A site that combines an exposed β-strand edge with a neighboring helix poses a double chemical problem: a binder must satisfy the strand's backbone hydrogen bonds while fitting its side chains to a mixed polar and nonpolar surface. The target here, an acyl-CoA thioester hydrolase from Pseudomonadota, presented such a site to a 76-residue minibinder. All structures and effects were computed, not measured by experiment.

Target sequence: MEAVPTFPEIQEAVTSDDSHPLHDFTVIYPQQVEWGDMDTFGHVNNVVYYEYSQNARIYYNRRLGLFNEKTFSVMAASSCRYLTPVAYPDTLWIGVKVKKIGNSSLVHEYTYYSTALKKVVAIGESVLVYLDKLSGQKKPIDETQKKPLQH

Starting binder sequence: SKMEDLVFYTYILRFKEGDTWYYRFKLRVEDENGNIIYEGSTIIKENENESPSSQFRKALKRIDKEEGGKFYYFFN

A model of the two together, with the target as the first chain:
Amino acid sequence: MEAVPTFPEIQEAVTSDDSHPLHDFTVIYPQQVEWGDMDTFGHVNNVVYYEYSQNARIYYNRRLGLFNEKTFSVMAASSCRYLTPVAYPDTLWIGVKVKKIGNSSLVHEYTYYSTALKKVVAIGESVLVYLDKLSGQKKPIDETQKKPLQH
Amino acid sequence: SKMEDLVFYTYILRFKEGDTWYYRFKLRVEDENGNIIYEGSTIIKENENESPSSQFRKALKRIDKEEGGKFYYFFN
């Protein structure tokens, strides 16, 4: 029942500059880099990017009003290409879009922009398979769910 | 190449054999020219009593340890 937060200042900054790497993303999530995310050498541990993508994907779904408590998904695959190490303090703007829509699956694409370094620092991908909560079987994504994903 | 010039790639695949779920973890390290410096993987049985991220962290440490800790700087 709580409202989904929005970040109009981020969208403004990104859309006003057509050279910004996130210019074409309609959903952008600001992920804080926490001190506890650092490894012993002062950079964000690679495993943490998996958690960042989950946060961004949950936000994406809530913004678009998708996949409520009657539907759940499992991650079938995830990948990340790490271009530049990230350190606290930083805020990563994570652009999220759907790259591919299958019958019961989605491929999400993530672009991680470091506000401290002012550049893209990582690019990720996830494959989600959608299931019916009651039967546990693959659940086709219906057309009302697909329209918002095609941004 | 220095550590900062390397490009790291991780890949996680969840898969089932019989009635048991597993994760395959892959790490690939490339230099700035795209040459593969390192490529390795490991498989772990999914533990539903442990968070996914904790399991992923252990798997990556295993890969690094099997390669003599070459990239411990990057993995802790």

Each trial mutated the best binder so far, termed the reference, and was compared with it. At the start, the binder's first strand paired with the target strand from Ala76 to Tyr82, and its first helix lay against target Val47 and Glu51.

Trial 1 introduced S53Y in the binder helix, where serine had touched and hydrogen-bonded to target Glu51. The mutation was predicted to enhance affinity and was carried forward. Tyr53 lay against target Val47, Tyr50 and Glu51 and hydrogen-bonded to Gln54, while the backbone of binder Phe74 gained a hydrogen bond to target Asn46. The ring probably covered nonpolar surface that serine could not reach.

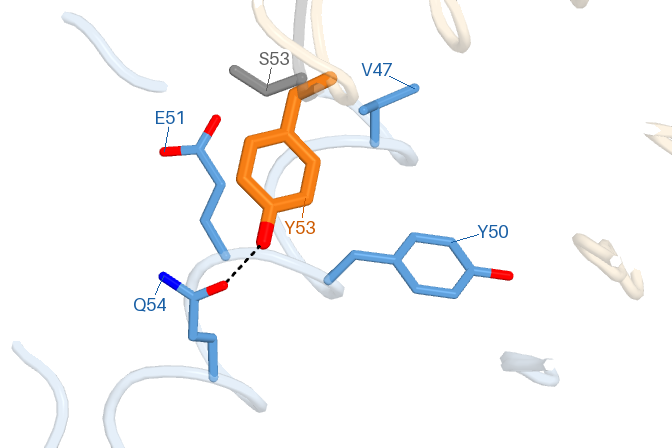
S53Y, with the old side chain in gray, the new one in orange, and target Val47, Tyr50, Glu51 and Gln54 in blue. Here and below, any dashes link polar atoms that lie close in one sampled model; the description keeps to bonds found in a majority of the models.

In trial 2, F74A removed a ring in the binder's C-terminal loop that had rested on target Asn46 and Tyr82. The complex was expected to form about as readily, and the reference was kept. Ala74 made no persistent target contact, which suggested that the phenylalanine's interactions had contributed little on balance.

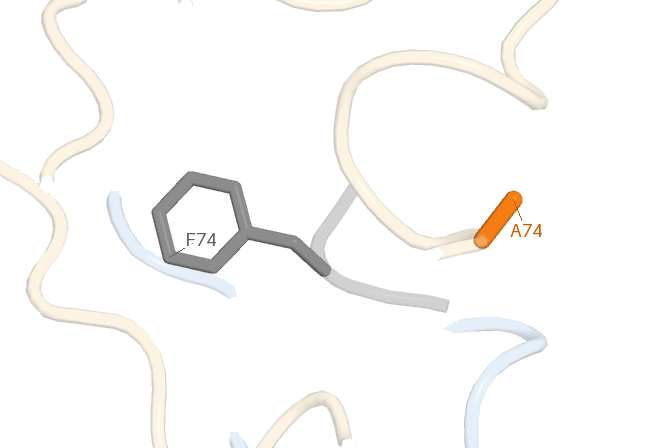
F74A, with the old binder superimposed on the new pose and no target residue near enough to be drawn.

Trial 3 tested I12L+Y53F. Binder Ile12, in the first strand, had touched target Tyr50 and paired with the Ser78 backbone, while binder Tyr53 had hydrogen-bonded to target Gln54. Predicted affinity held steady, and neither mutation was retained. Leu12 kept the pairing and contacted target Met75, Phe53 preserved the ring contacts, and binder Arg57 gained a salt bridge to target Glu51. The hydroxyl seemed dispensable, although compensation remained possible.

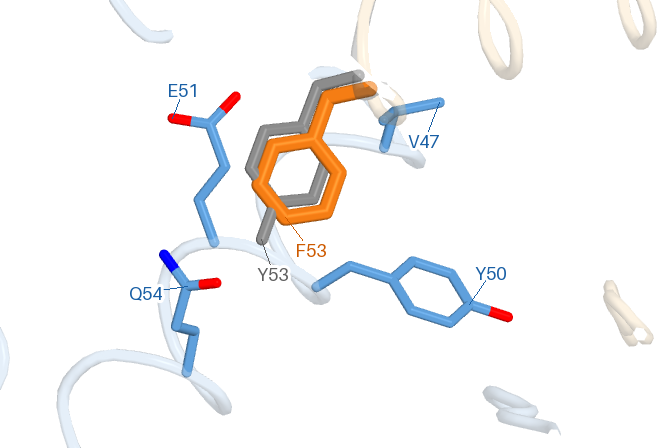
Y53F with target Val47, Tyr50, Glu51 and Gln54.

Trial 4 placed E30G in the binder's second strand, where glutamate had formed a salt bridge with target Arg81. Computed affinity was compromised, and the mutation was rejected. Gly30 had no lasting contact with the target. Losing the ion pair, perhaps along with some strand rigidity, apparently outweighed the relief of a like-charge approach between binder Arg28 and target Arg81.

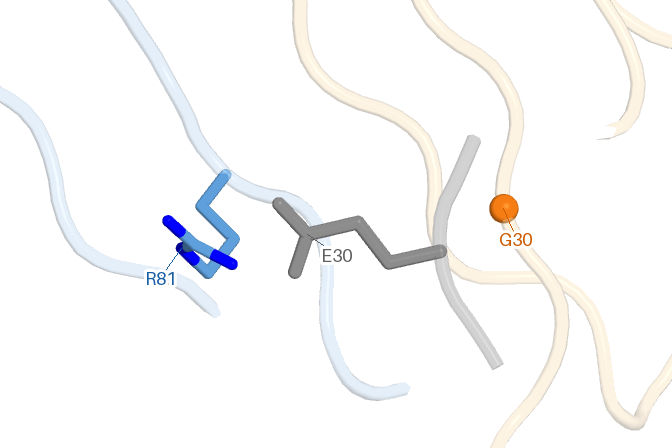
E30G with target Arg81.

In trial 5, F56L replaced a binder helix residue that had leaned on target Val47. This was an affinity-enhancing change in the model, and the variant became the reference. Leu56 reached both Val47 and Tyr50, and binder Pro52 met target Met75, although binder Tyr53 lost its bond to target Gln54. The smaller side chain may have let the helix seat more snugly.

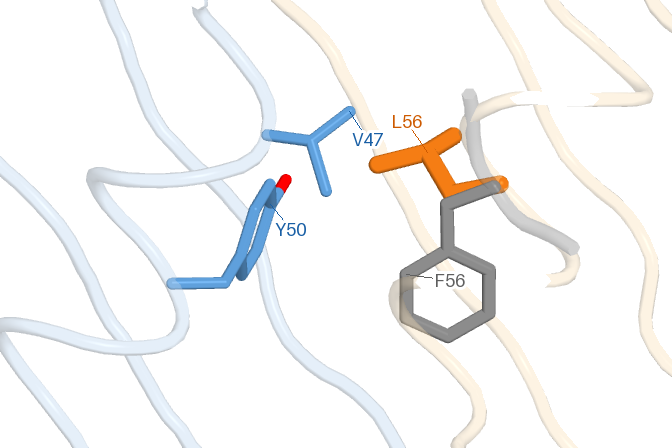
F56L with target Val47 and Tyr50.

Trial 6 examined Y11E in the binder's first strand, where tyrosine had contacted target Ala77. The complex was predicted to form about as readily, so the reference stood. Glu11 lay against target Ser79 instead. Tolerance of so different a side chain suggested that this position made few chemical demands.

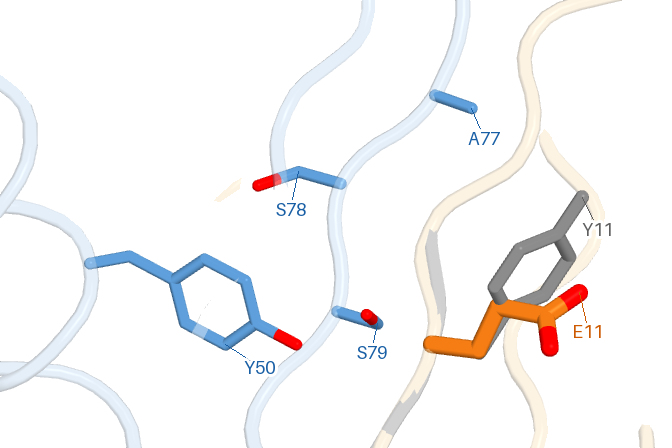
Y11E with target Tyr50, Ala77, Ser78 and Ser79.

In trial 7, L56V shortened the binder side chain that spanned target Val47 and Tyr50. Predicted affinity fell sharply, and leucine was kept. Val56 only grazed Val47, and binder Pro52 parted from target Met75. Valine was probably too short to fill the space, and its β-branching is also less suited to a helix.

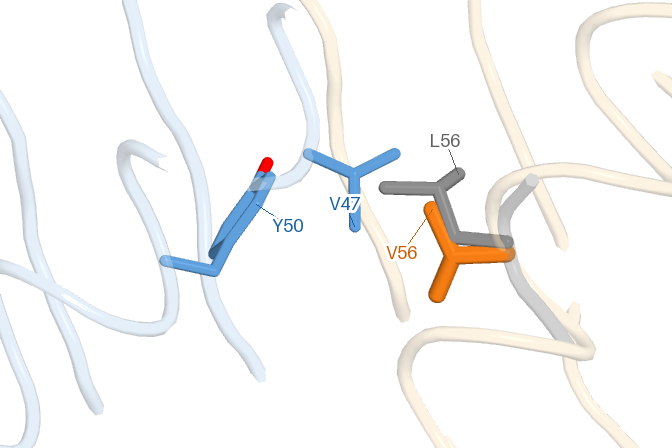
L56V with target Val47 and Tyr50.

Trial 8 introduced V7W early in the binder's first strand, where valine had rested against target Arg81. Modelled affinity was severely compromised, and the mutation was discarded. Trp7 contacted target Leu83 instead; binder Tyr53 regained its bond to target Gln54, and binder Pro52 lost target Met75. The bulky indole may have shifted the binder, but the contacts alone did not explain so large an effect.

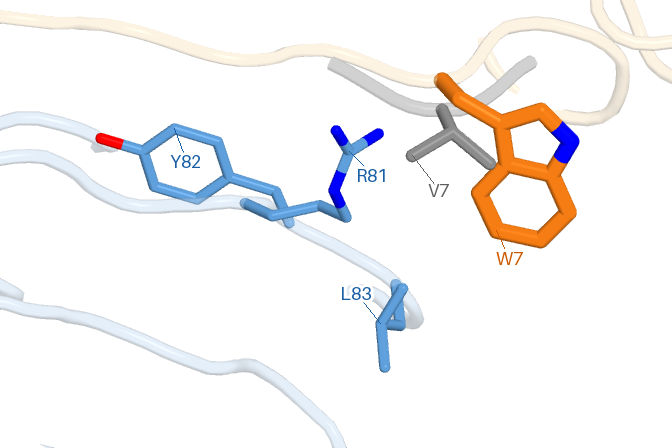
V7W with target Arg81, Tyr82 and Leu83.

In trial 9, R57K altered a binder helix residue that had touched target Val47. The change was computed to be affinity-neutral and was not adopted. Lys57 kept that contact, although binder Asn76 lost a backbone hydrogen bond to target Thr40. The aliphatic stem of either basic residue could presumably serve against valine.

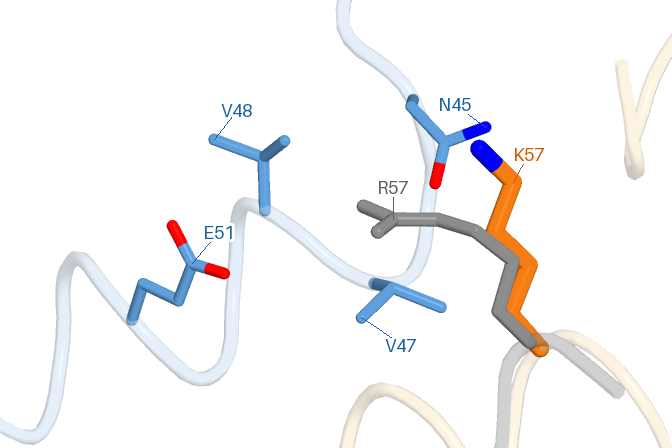
R57K with target Asn45, Val47, Val48 and Glu51.

Trial 10 applied Y53V to the binder ring that covered target Val47, Tyr50 and Glu51. The complex was expected to form less readily, and tyrosine stayed. Val53 retained Val47 and Glu51 but no longer reached Tyr50, and binder Pro52 separated from target Met75. As with the original serine, a short side chain seemed to leave this patch incompletely covered.

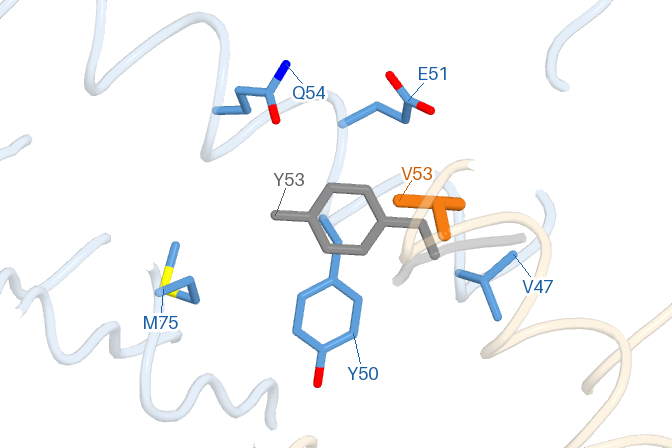
Y53V with target Val47, Tyr50, Glu51, Gln54 and Met75.

Trial 11 combined Y9E+Y11S in the binder's first strand. Tyr9 had lain against target Ser79 and Arg81, and Tyr11 against target Ala77. Predicted affinity rose, and both mutations entered the reference. Glu9 stayed against Arg81 and added a salt bridge to it, while Ser11 contacted Ser79. A second carboxylate beside the arginine was a plausible cause, although this trial did not separate the two mutations.

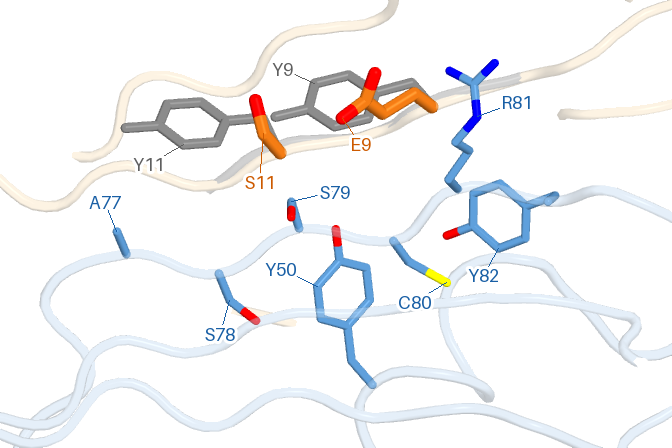
Y9E+Y11S with target Tyr50 and Ala77 through Tyr82.

Trial 12 tested I12E+F75A. Binder Ile12 had nestled against target Tyr50 and Met75, whereas binder Phe75, in the C-terminal loop, had only brushed target Asn46. Computed affinity was compromised, and the pair was dropped. Glu12 kept its backbone pairing and added a hydrogen bond to target Ser78 but lost both nonpolar contacts; Ala75 remained marginal. Binder Pro52 also lost target Met75, and binder Asn76 lost contacts with target Thr40 and Phe41. A carboxylate may have been costly in these nonpolar surroundings, but either mutation could have contributed.

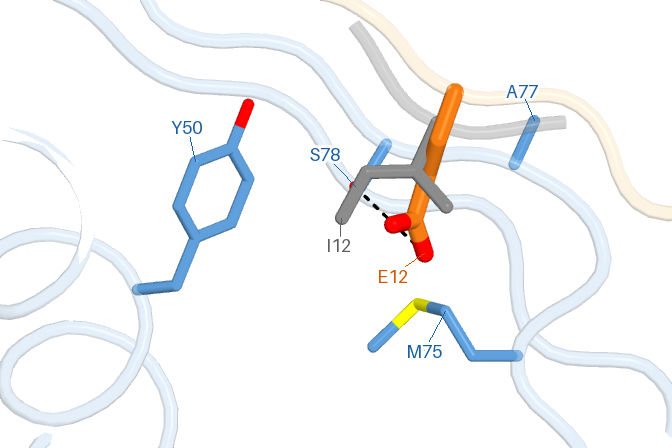
I12E with target Tyr50, Met75, Ala77 and Ser78.

In trial 13, I12T+F74S replaced the same isoleucine and the binder ring lying on target Asn46 and Tyr82. The pair was predicted to reduce affinity and was not retained. Thr12 hydrogen-bonded to target Ser78 but left Tyr50 and Met75, and Ser74 made only a backbone bond with Asn46. Binder Phe75 gained a backbone bond to target Asn45, while binder Pro52 and Asn76 lost the same contacts as in trial 12. Since F74A had been tolerated, lost packing at position 12 was the likelier cause.

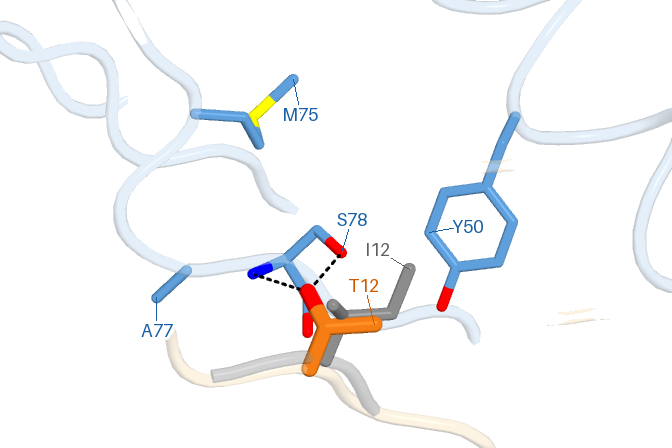
I12T with target Tyr50, Met75, Ala77 and Ser78.

Trial 14 examined E9Y+Y53F. Binder Glu9 had formed an ion pair with target Arg81, and binder Tyr53 had covered target Val47, Tyr50 and Met75. The modelled complex formed less readily, so the reference stood. Tyr9 touched target Ser79 and Arg81 without a salt bridge, and binder Arg28 again approached that arginine. Phe53 exchanged target Val47 for Glu51. Because Y53F had been tolerated in trial 3, albeit in another pair, poorer charge complementarity was the more plausible explanation.

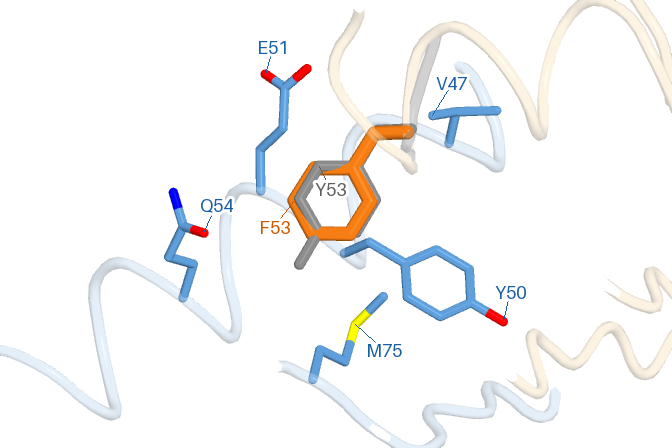
Y53F with target Val47, Tyr50, Glu51, Gln54 and Met75.

In trial 15, V7W+Y53L changed the binder valine beside target Arg81 and the binder tyrosine over target Val47, Tyr50 and Met75. Predicted affinity fell, and both mutations were rejected. Trp7 touched target Arg81 and Leu83, Leu53 touched target Val47, Tyr50 and Glu51, and neither Leu53 nor binder Pro52 reached Met75. Tryptophan had been unfavorable alone and probably contributed again, leaving the effect of leucine unresolved.

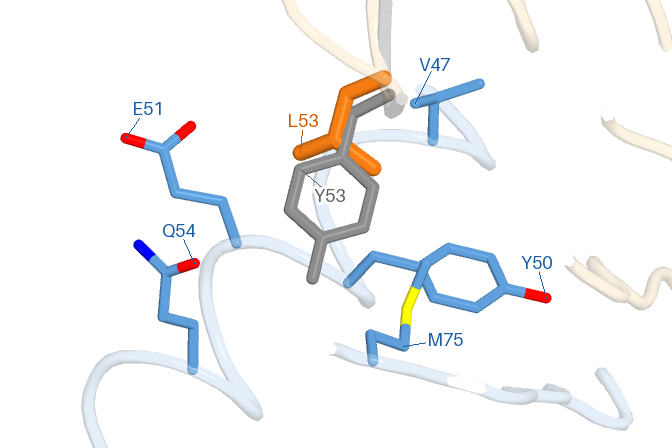
Y53L with target Val47, Tyr50, Glu51, Gln54 and Met75.

Trial 16 introduced R14P in the binder's first strand, where arginine had touched target Ala76 and paired with its backbone. Affinity was compromised in the prediction, and arginine was kept. Pro14 still touched Ala76, but the hydrogen bond disappeared. Contacts shifted along the strand, with binder Val7, Ser11 and Ile12 losing target Arg81, Ser79 and Met75, respectively. Proline lacks an amide hydrogen and constrains the backbone, so it probably distorted the pairing.

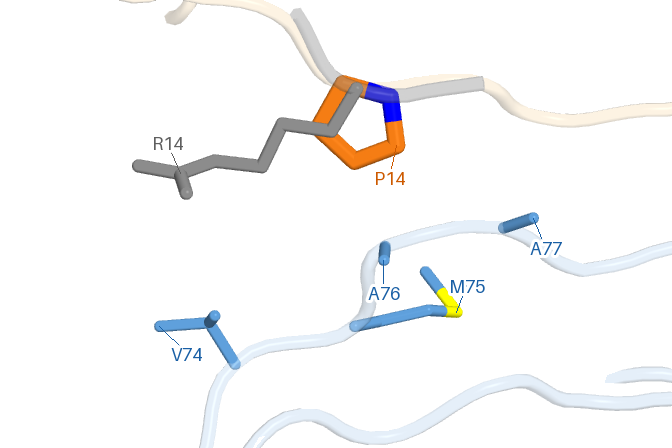
R14P with target Val74, Met75, Ala76 and Ala77.

In trial 17, Y72R replaced a binder loop residue that had rested on target Phe41. The mutation was predicted to be affinity-neutral and was not carried forward. Arg72 made only glancing contact with Phe41, and binder Asn76 lost its backbone pairing with target Thr40. These peripheral interactions appeared to matter little.

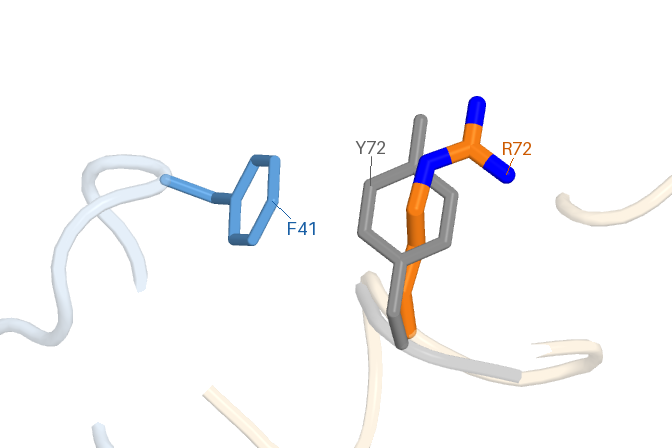
Y72R with target Phe41.

Trial 18 tested I12L+E30K. Binder Ile12 had contacted target Tyr50 and Met75, and binder Glu30 had formed a salt bridge with target Arg81. The complex was expected to form less readily, and the reference was unchanged. Leu12 kept its backbone pairing but lay against target Ala77 and Ser78, Lys30 placed a positive charge near Arg81, and binder Pro52 lost Met75. Charge reversal was the likelier cause, consistent with E30G and with the tolerance of I12L in trial 3, although it was not isolated.

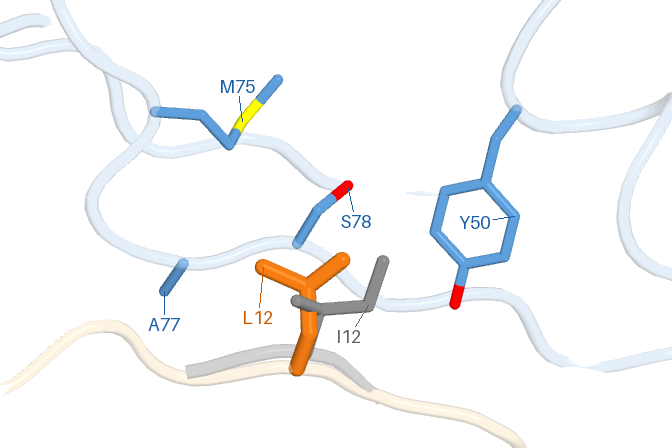
I12L with target Tyr50, Met75, Ala77 and Ser78.

The best design overall was the reference established in trial 11, carrying Y9E+Y11S+S53Y+F56L. It ranked far above the starting binder in predicted binding, and its interface was modelled with confidence.

Final binder sequence: SKMEDLVFETSILRFKEGDTWYYRFKLRVEDENGNIIYEGSTIIKENENESPYSQLRKALKRIDKEEGGKFYYFFN

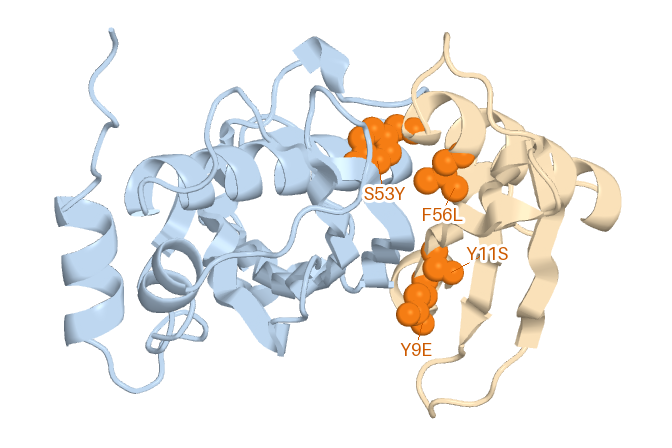
The whole final complex, with the target in pale blue, the binder in pale orange, and side chains that differ from the start as orange spheres.

Taken together, the predictions favored a binder strand whose residues 8, 10, 12 and 14 paired through the backbone with target Tyr82, Cys80, Ser78 and Ala76. Over the nonpolar patch of target Val47, Tyr50 and Met75, they favored an aromatic ring at binder position 53, leucine at 56 and, on evidence from paired mutations only, an aliphatic residue such as isoleucine at 12. Target Arg81 was best matched by glutamate at binder position 30 and probably at 9, with a compact valine at 7. Binder positions 11, 57, 72 and 74 tolerated the single substitutions tested.

The predictions disfavored proline at binder position 14, tryptophan at 7, short side chains at 53 or 56, and removal or reversal of the negative charge near target Arg81. Designs with polar residues at binder position 12 also fared worse, suggesting that extra hydrogen bonds there were a poor exchange for nonpolar packing.